# Mutations on a three-helix minibinder against a DUF1834 domain-containing protein

The target is a DUF1834 domain-containing protein from Geobacteraceae.

Target sequence: MLTEVQNDILAVLDKITANGGQVFKERGIWQGNLEELLKMPQKTPSAHVALASGNFREAQTIPPKTSPIRMGWDVIIVFQCLKDRLTASNQGYGLIESVVKPVSPDGIQIGGLTGLKTQGGMLWPSTLELLDTINGITAYVIRFEIERSIT

Starting binder: SLKDEITIKLILLIAFFKINEKYHKKYPNSEKLKEIIKDLEKLKKEAEKVDDPEIKKKIKKLEEEIKEVN

Modelled complex:
Amino acid sequence: MLTEVQNDILAVLDKITANGGQVFKERGIWQGNLEELLKMPQKTPSAHVALASGNFREAQTIPPKTSPIRMGWDVIIVFQCLKDRLTASNQGYGLIESVVKPVSPDGIQIGGLTGLKTQGGMLWPSTLELLDTINGITAYVIRFEIERSIT
Amino acid sequence: SLKDEITIKLILLIAFFKINEKYHKKYPNSEKLKEIIKDLEKLKKEAEKVDDPEIKKKIKKLEEEIKEVN
């Protein structure tokens, strides 16, 4: 279940292209193991997928037949721009837009994550945050939420 | 560059701390927080090699934020 949601998100990120090439040069999963990250080449722009939260909702039946879970999934985008602030902002906004666009309705057009159906649920963006900018390297965090029942 | 690699790792570590911040406040001795602290100490040692003031400032800020949830 969780692995399938994660893989479905990664599959969409892999398909995001511009100018004949993949927009994100690295797509990955961050599970809090910095040692593995230290060994990897650091390429930007990059996108990283993390399960941020899971909340069980109260059952509506007695005894409960399903246990709803609301999941938060963070997509962390990282990019470098050393030119100027306007260029960096435009690049960042383009990356954010490429992620939050509606899922491709026909599978031919380039789509994003909004409305992606996965494992009986649907992804919806809930928050966007500029995390930080350090030495011309900028990160945004985009939270998507999904609810599904566990049976 | 080494500076760029350390900067990317730092911004990712900041990201994972912040996306779990509510959890860290509720469970200050969690394995997630312990792993972040461990990873930060490794990054601090690497960061000494580049002697970059912005990296040092952001590491110090993250350390203070971690103290606030402990």

Every structure and every effect on binding below is computed, judged from how a structure prediction model rates the interface; nothing here has been measured.

## Asp39Glu, Glu46Asp, Asp52Leu, Ile55Gln

Together, these four mutations are strongly disfavored by the calculation, and the starting design stays the running best. There, Asp39 (helix 2) rests on target Leu34, and loop residue Asp52 hydrogen-bonds target Asn135. Glu46 has no steady partner and Ile55 only grazes Asn135. The candidate has no reliable predicted placement. Leu52 cannot replace a side-chain hydrogen bond, which may contribute, but four changes came at once.

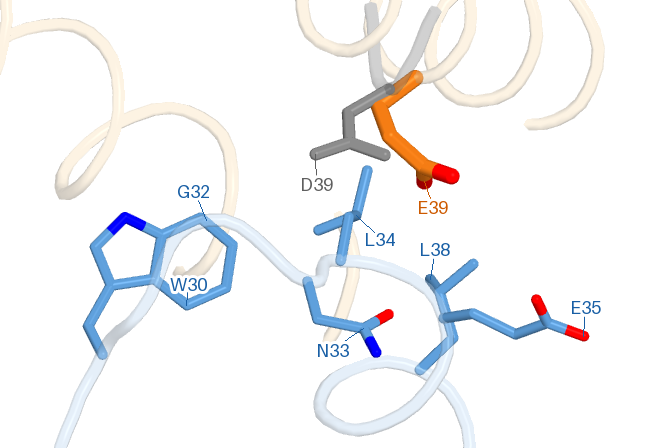
Asp39Glu near target Trp30, Leu34 and Leu38, with the variant laid onto the earlier pose; the old side chain is gray, the new one orange and the target blue. These views use one predicted model apiece and draw its polar contacts as dashes; the text follows the consensus of the predictions, so the two can differ.

## Leu13Ile, Phe16Met, Ile19Val

With these three helix 1 mutations, the calculation sees essentially no change, so none is carried forward. Met16 keeps Phe16's contact with target Trp30 and adds Leu34. Val19 trades Asp74 for Ile76, Leu131 and Val141, while Ile13 reaches Leu38. Against that, the binder's Ala15 loses Ile76 and Leu131. The likely reading is that one greasy side chain replaces another, and gains offset losses.

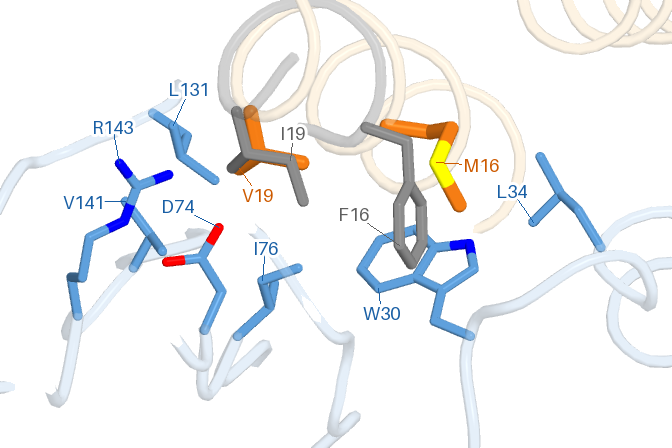
Ile19Val and Phe16Met beside target Trp30, Leu34, Ile76, Leu131 and Val141.

## Leu12Gly, Ile19Leu, Leu43Arg

This candidate is strongly disfavored, and the running best is unchanged. In helix 1, Leu12 lies against target His48 and Ile19 against Asp74; Leu43, in helix 2, has no steady contact. The model cannot settle the new version on the target. Glycine removes the whole Leu12 side chain and loosens a helix, a plausible contributor that this combination cannot isolate.

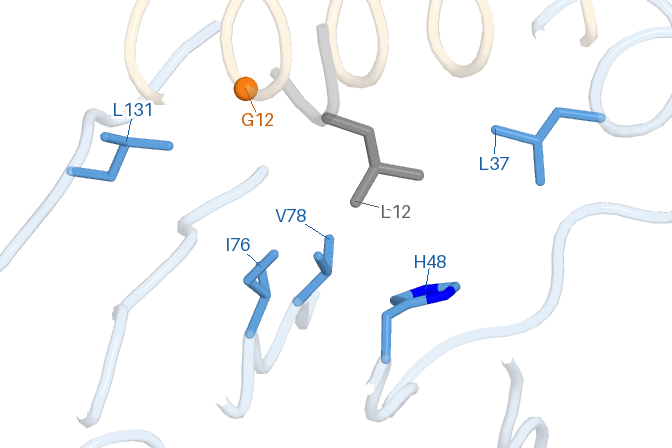
Leu12Gly near target Leu37, His48, Ile76, Val78 and Leu131, with the variant laid onto the earlier pose.

## Ile14Val, Glu46Tyr, Asp52Asn, Glu54Asp

The calculation disfavors this set, so all four are dropped. Asn52 keeps the hydrogen bond to target Asn135, and Tyr46 even gains Leu38. But Val14 loses Leu131, and Asp54, at the start of helix 3, merely grazes Ile134 and Asn135, where Glu54 covered both and hydrogen-bonded the Asn135 backbone. Aspartate has the same charge but is shorter, which probably costs some of that reach.

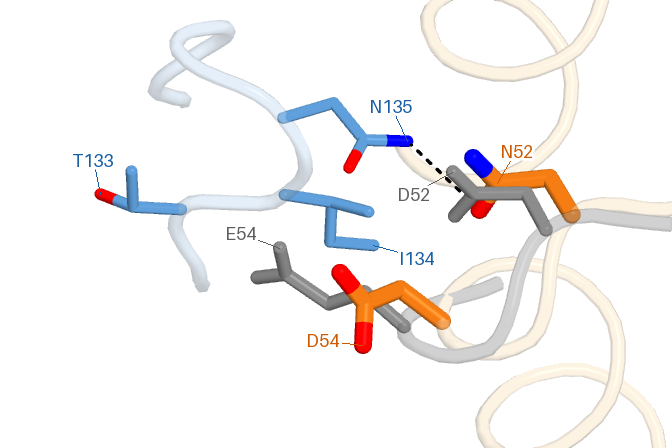
Glu54Asp and Asp52Asn near target Thr133, Ile134 and Asn135.

## Ile8Met, Lys9Gln, Leu43Met, Glu54Tyr

Predicted binding falls sharply with this combination, and nothing is kept. The running best has Ile8 against target Gln42, Thr44 and Ile137, Lys9 hydrogen-bonding the Leu38 backbone, and Glu54 holding the Asn135 backbone. The candidate yields no trustworthy pose. Tyr54 gives up the carboxylate used at that spot, which may matter, though the blame cannot be divided.

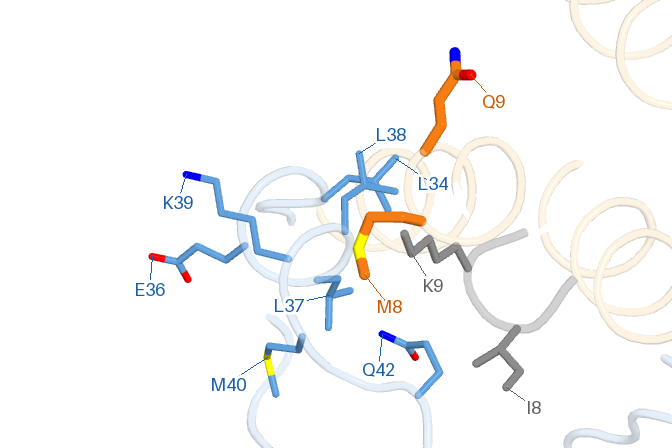
Ile8Met and Lys9Gln near target Leu38, Met40 and Gln42, with the variant laid onto the earlier pose.

## Phe16Thr, Leu43Arg, Glu54Lys

These three are disfavored by the calculation, and the running best stands. Thr16 gains a hydrogen bond to target Trp30 and touches Leu34, while Arg43 still finds no steady partner. Lys54 keeps Asn135 but loses Ile134 and the backbone hydrogen bond. Ala15 and Ile19 also lose their contacts with the strands. Reversing the charge at position 54 is one likely cost.

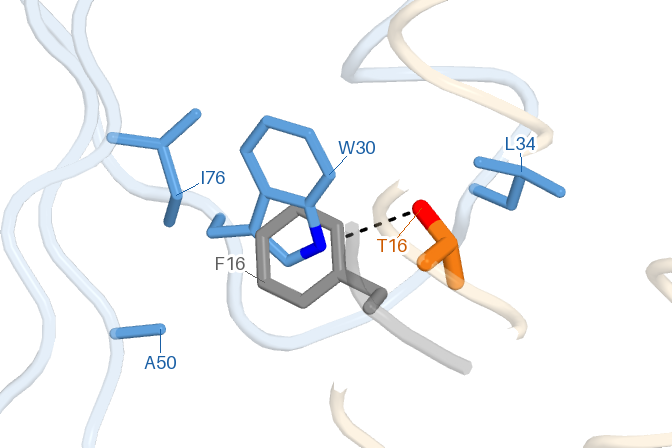
Phe16Thr near target Trp30, Leu34, Ala50 and Ile76.

## Asp4Asn, Leu10Glu, Ile19Ala

All in helix 1, these mutations are strongly disfavored, and none is carried forward. Asp4 hydrogen-bonds target Gln80, Leu10 sits on Ile134 and Ile19 on Asp74; in the candidate, no dependable placement remains. Leu10Glu puts a charge where a greasy side chain met isoleucine, a poor exchange on general grounds.

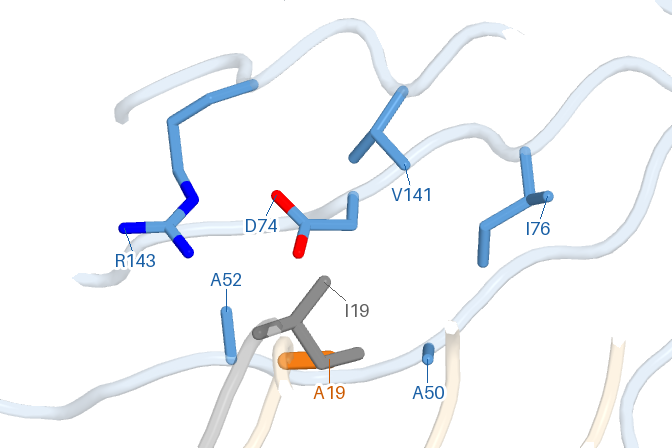
Ile19Ala near target Asp74, Ile76 and Val141.

## Asp4Thr, Ile8Leu, His24Leu

This candidate is favored by the calculation and becomes the running best, with all three mutations carried forward. The contacts do not clearly say why. Thr4 gives up the hydrogen bond to target Gln80, Leu8 keeps only Ile137, and position 24 touches nothing steadily before or after. Elsewhere, Leu12 gains Leu38, Lys18 hydrogen-bonds the Leu131 backbone, and Ile19 moves from Asp74 to Trp30. A small shift of helix 1 may be what helps.

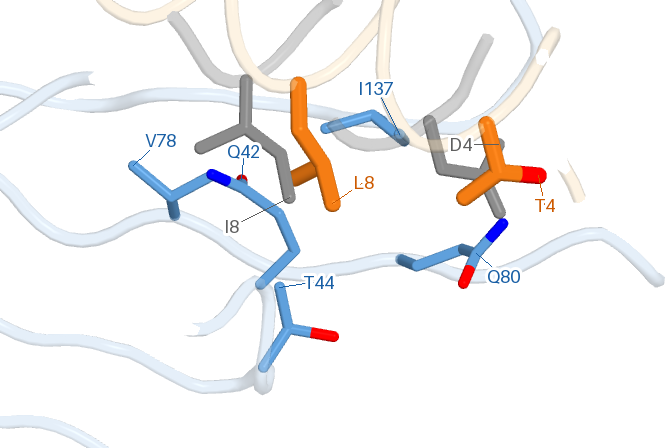
Ile8Leu and Asp4Thr near target Gln42, Thr44, Val78, Gln80 and Ile137.

## Asn20Gly, Ile36Val, Lys58Glu

Against the new running best, this set is disfavored and set aside. Lys58, in helix 3, forms a salt bridge with target Asp132 and covers Ile134. Glu58 still touches Ile134 but brings a negative charge close to Asp132, so repulsion is the likeliest explanation. Gly20 and Val36 lose only grazing contacts.

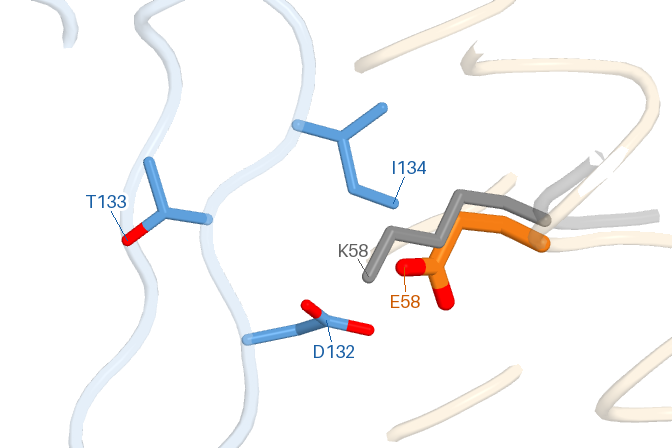
Lys58Glu near target Asp132, Thr133 and Ile134.

## Ala15Ser, Ile19Asn, Lys42Thr

The calculation strongly disfavors this trio, and the running best stays put. Ala15 and Ile19 both lie against target Trp30, Ile19 also meets Val141, and Lys42 in helix 2 pairs with Glu35. No confident placement survives. Ile19Asn sets a polar side chain among greasy neighbors, a plausible part of the loss.

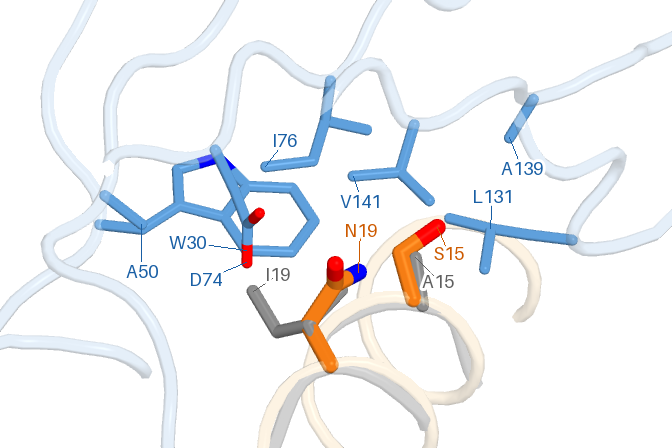
Ile19Asn and Ala15Ser near target Trp30, Ile76, Leu131 and Val141, with the variant laid onto the earlier pose.

## Phe16Met, Tyr23Phe, Asp52Glu, Lys58Arg

Disfavored again: none of these four is kept. Arg58 preserves the salt bridge to target Asp132 and adds a hydrogen bond to the Thr133 backbone, and Met16 holds Trp30 and Leu34. Phe23, like Tyr23, makes only a grazing contact. Glu52, however, loses the hydrogen bond to Asn135; its extra length may misplace the acid.

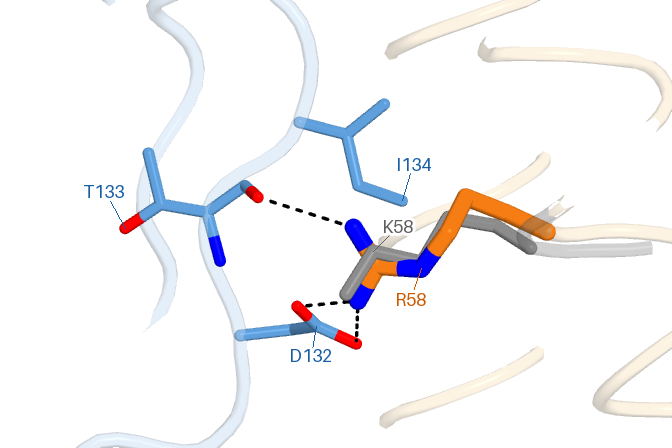
Lys58Arg near target Asp132, Thr133 and Ile134.

## Phe16His, Glu31Pro, Asp39Ser

These three are favored by the calculation, and all go into the new running best. His16 keeps target Trp30 and Leu34 and adds a hydrogen bond to Trp30. Ser39 rests on Leu34, where Asp39 had sat near the like-charged Glu35. Pro31 touches nothing steadily. Histidine offers both a flat ring and polarity, which plausibly suits Trp30, though the three changes arrive together.

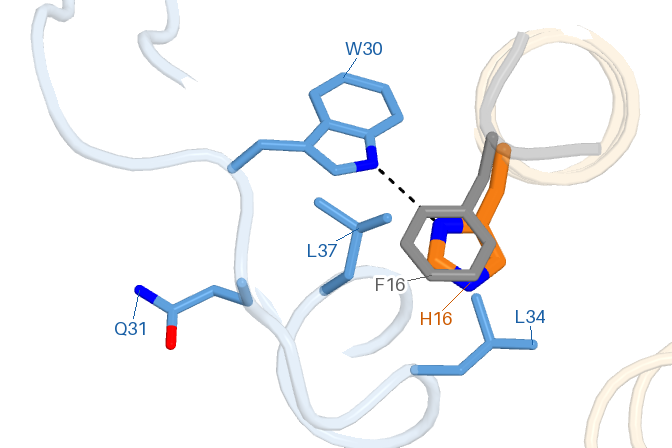
Phe16His near target Trp30, Gln31, Leu34 and Leu37.

## Thr7Ile, His16Phe, Lys18Met

Predicted binding drops a long way, so the running best is retained. Much of the greasy contact survives: Ile7 covers target Ile134 and Ile137, Phe16 stays on Trp30 and Leu34, and Met18 on Leu131. What disappears is a hydrogen bond at each position, to Asn135, Trp30 and the Leu131 backbone respectively. Losing that polar pairing is the likely common thread.

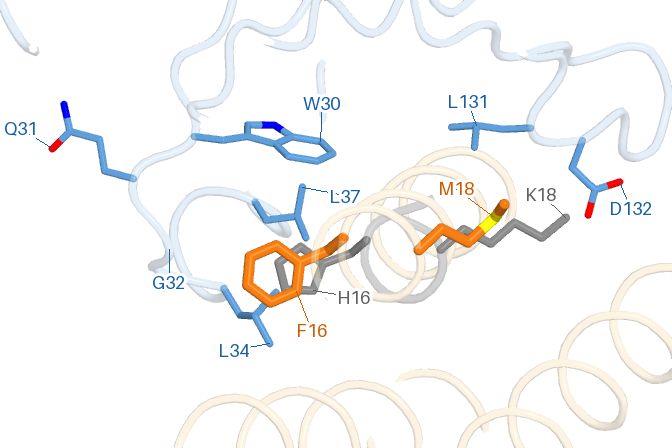
His16Phe and Lys18Met near target Trp30, Leu34, Leu37, Leu131 and Asp132.

## Leu8Tyr, Glu21Lys, Lys22Glu, Pro53Lys

The calculation favors this candidate, and its four mutations are carried forward. Leu8 touches target Gln42 and Ile137; Tyr8 touches Pro41, Gln42 and Val78. Positions 21, 22 and 53 have no steady contact either way. A broad aromatic ring plausibly suits this mix of proline, glutamine and valine, while any effect of the charge changes stays unseen.

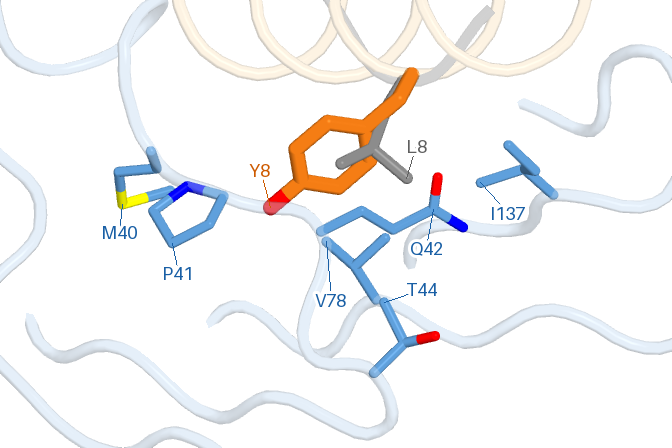
Leu8Tyr near target Pro41, Gln42, Val78 and Ile137.

## Ile11His, Leu12Gly, Ile36Gln

This set is strongly disfavored, with nothing kept. Ile11 sits on target Asp132, Thr133, Ile134 and Ile137; Leu12 on Trp30, Leu38 and Met40; Ile36 on Leu34. The model finds no convincing pose for the replacements. All three remove greasy surface from contact positions, which probably explains much of the fall.

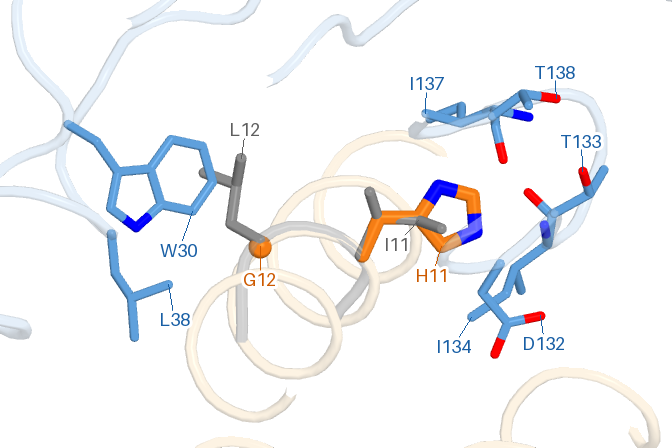
Ile11His and Leu12Gly near target Trp30, Leu38, Asp132, Ile134 and Ile137, with the variant laid onto the earlier pose.

## Thr4Glu, Tyr8Gln, Asn20Ile

Here too the set is strongly disfavored, and the running best remains. Glu4 gains a hydrogen bond to target Gln80, and Gln8 one to the Gln42 backbone. Yet Gln8 loses Pro41 and Val78, and Leu12 loses Leu38 and Met40. Position 20 has no steady contact. The new polar bonds apparently do not repay the lost aromatic and greasy contact.

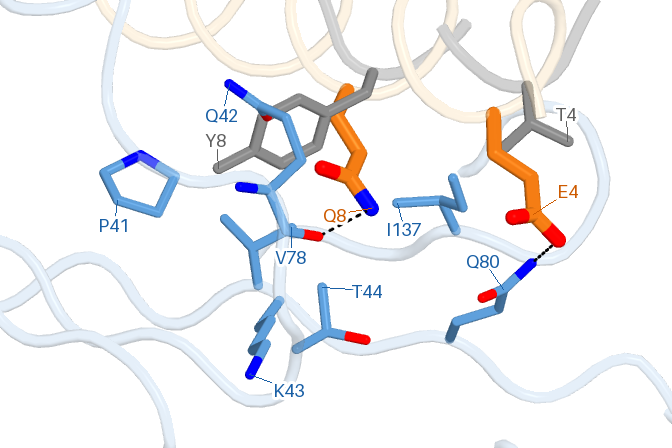
Tyr8Gln and Thr4Glu near target Pro41, Gln42, Val78 and Gln80.

## Thr7Pro, His16Tyr, Ser39Asp

The calculation strongly disfavors these mutations, and none is adopted. Pro7 still touches target Ile134 and Ile137 but loses the hydrogen bond to Asn135. Tyr16 keeps Trp30 yet loses its hydrogen bond, along with Gly32, Leu34 and Leu37. Asp39 stays on Leu34. Proline inside helix 1 is a likely liability, since it tends to break helices.

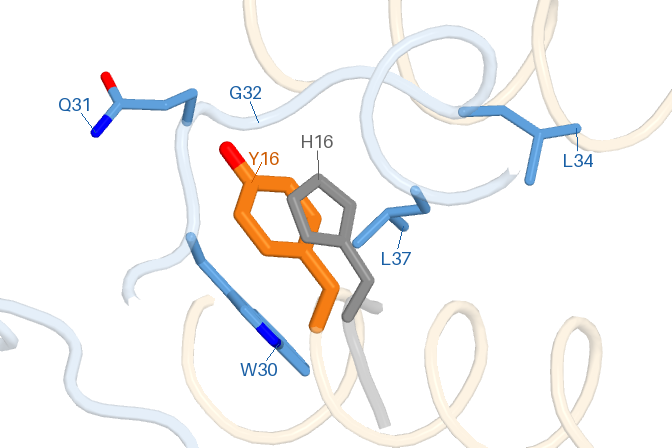
His16Tyr near target Trp30, Gly32, Leu34 and Leu37.

## Tyr8Ser, Lys9Arg, Glu54Gln

Another large predicted loss leaves the running best in place. Tyr8 covers target Pro41, Gln42 and Val78, Lys9 grazes Leu38, and Glu54 holds Ile134 and Asn135. The candidate has no pose worth trusting. Serine is far too small to replace tyrosine's contact, and this may contribute.

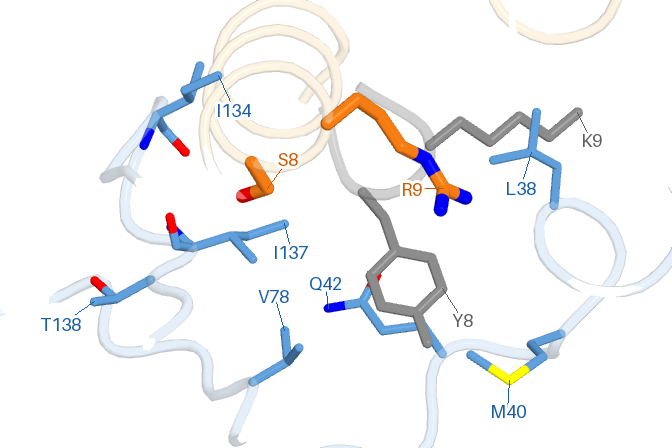
Tyr8Ser and Lys9Arg near target Leu38, Met40, Gln42 and Val78, with the variant laid onto the earlier pose.

## Leu13Ile, Ile14Ala, Ile19Ala

The calculation strongly disfavors this trio, so it is not carried forward. Ile13 holds target Leu34 and adds Leu38, but Ala14 loses its light contacts and Ala19 drops Leu131 and only grazes Trp30. Lys18 gains a salt bridge with Glu129. Shrinking two isoleucines probably leaves the helix poorly filled against the target.

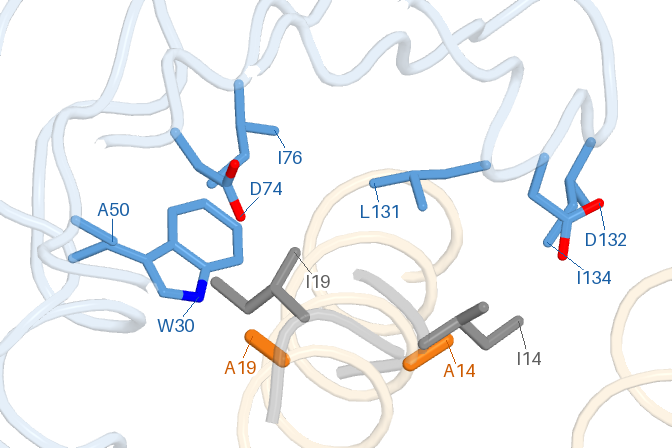
Ile19Ala and Ile14Ala near target Trp30, Leu131, Asp132 and Ile134.

## The final design

The overall best is the candidate that brought in Tyr8. Against the starting design it carries Asp4Thr, Ile8Tyr, Phe16His, Glu21Lys, Lys22Glu, His24Leu, Glu31Pro, Asp39Ser and Pro53Lys, and the calculation strongly favors it over that start.

Final binder: SLKTEITYKLILLIAHFKINKEYLKKYPNSPKLKEIIKSLEKLKKEAEKVDDKEIKKKIKKLEEEIKEVN

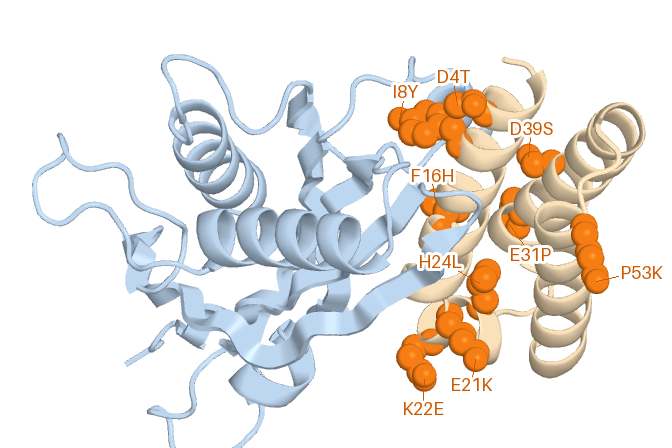
The whole final complex, with the target pale blue, the binder pale orange and the side chains that differ from the start as orange spheres.

## What this target wants from a binder

No mutation was tested alone, so these are leanings in the predictions, not proofs.

Helix 1 carries most of the interface. The predictions favor greasy side chains at Leu10, Ile11, Leu12 and Ile19, facing target Trp30, Leu38, Leu131, Ile134 and Ile137. Sets with glycine at 12, a polar residue at 10, 11 or 19, or alanine at 19 all fall sharply. Valine at 19 came with no net change, but leucine there belonged to a poor set, so shape may matter too.

Position 8 favors tyrosine over the target's Pro41, Gln42 and Val78; leucine also appeared in a favored set, while glutamine and serine did not. Position 16 favors histidine, which combines contact and a hydrogen bond at Trp30. That bond alone is not enough, since threonine made it in a disfavored set. Thr7 and Lys18 are best kept for their hydrogen bonds to Asn135 and the Leu131 backbone.

Around target Asp132 and Asn135, keep Asp52, Glu54 and Lys58. Every set that changed one of them lost ground, even when asparagine at 52 or arginine at 58 preserved the main polar contact. Above all, avoid a negative charge facing Asp132.

In helix 2, a small serine at 39 beside Leu34 is favored over an acid, with the usual doubt about its companions.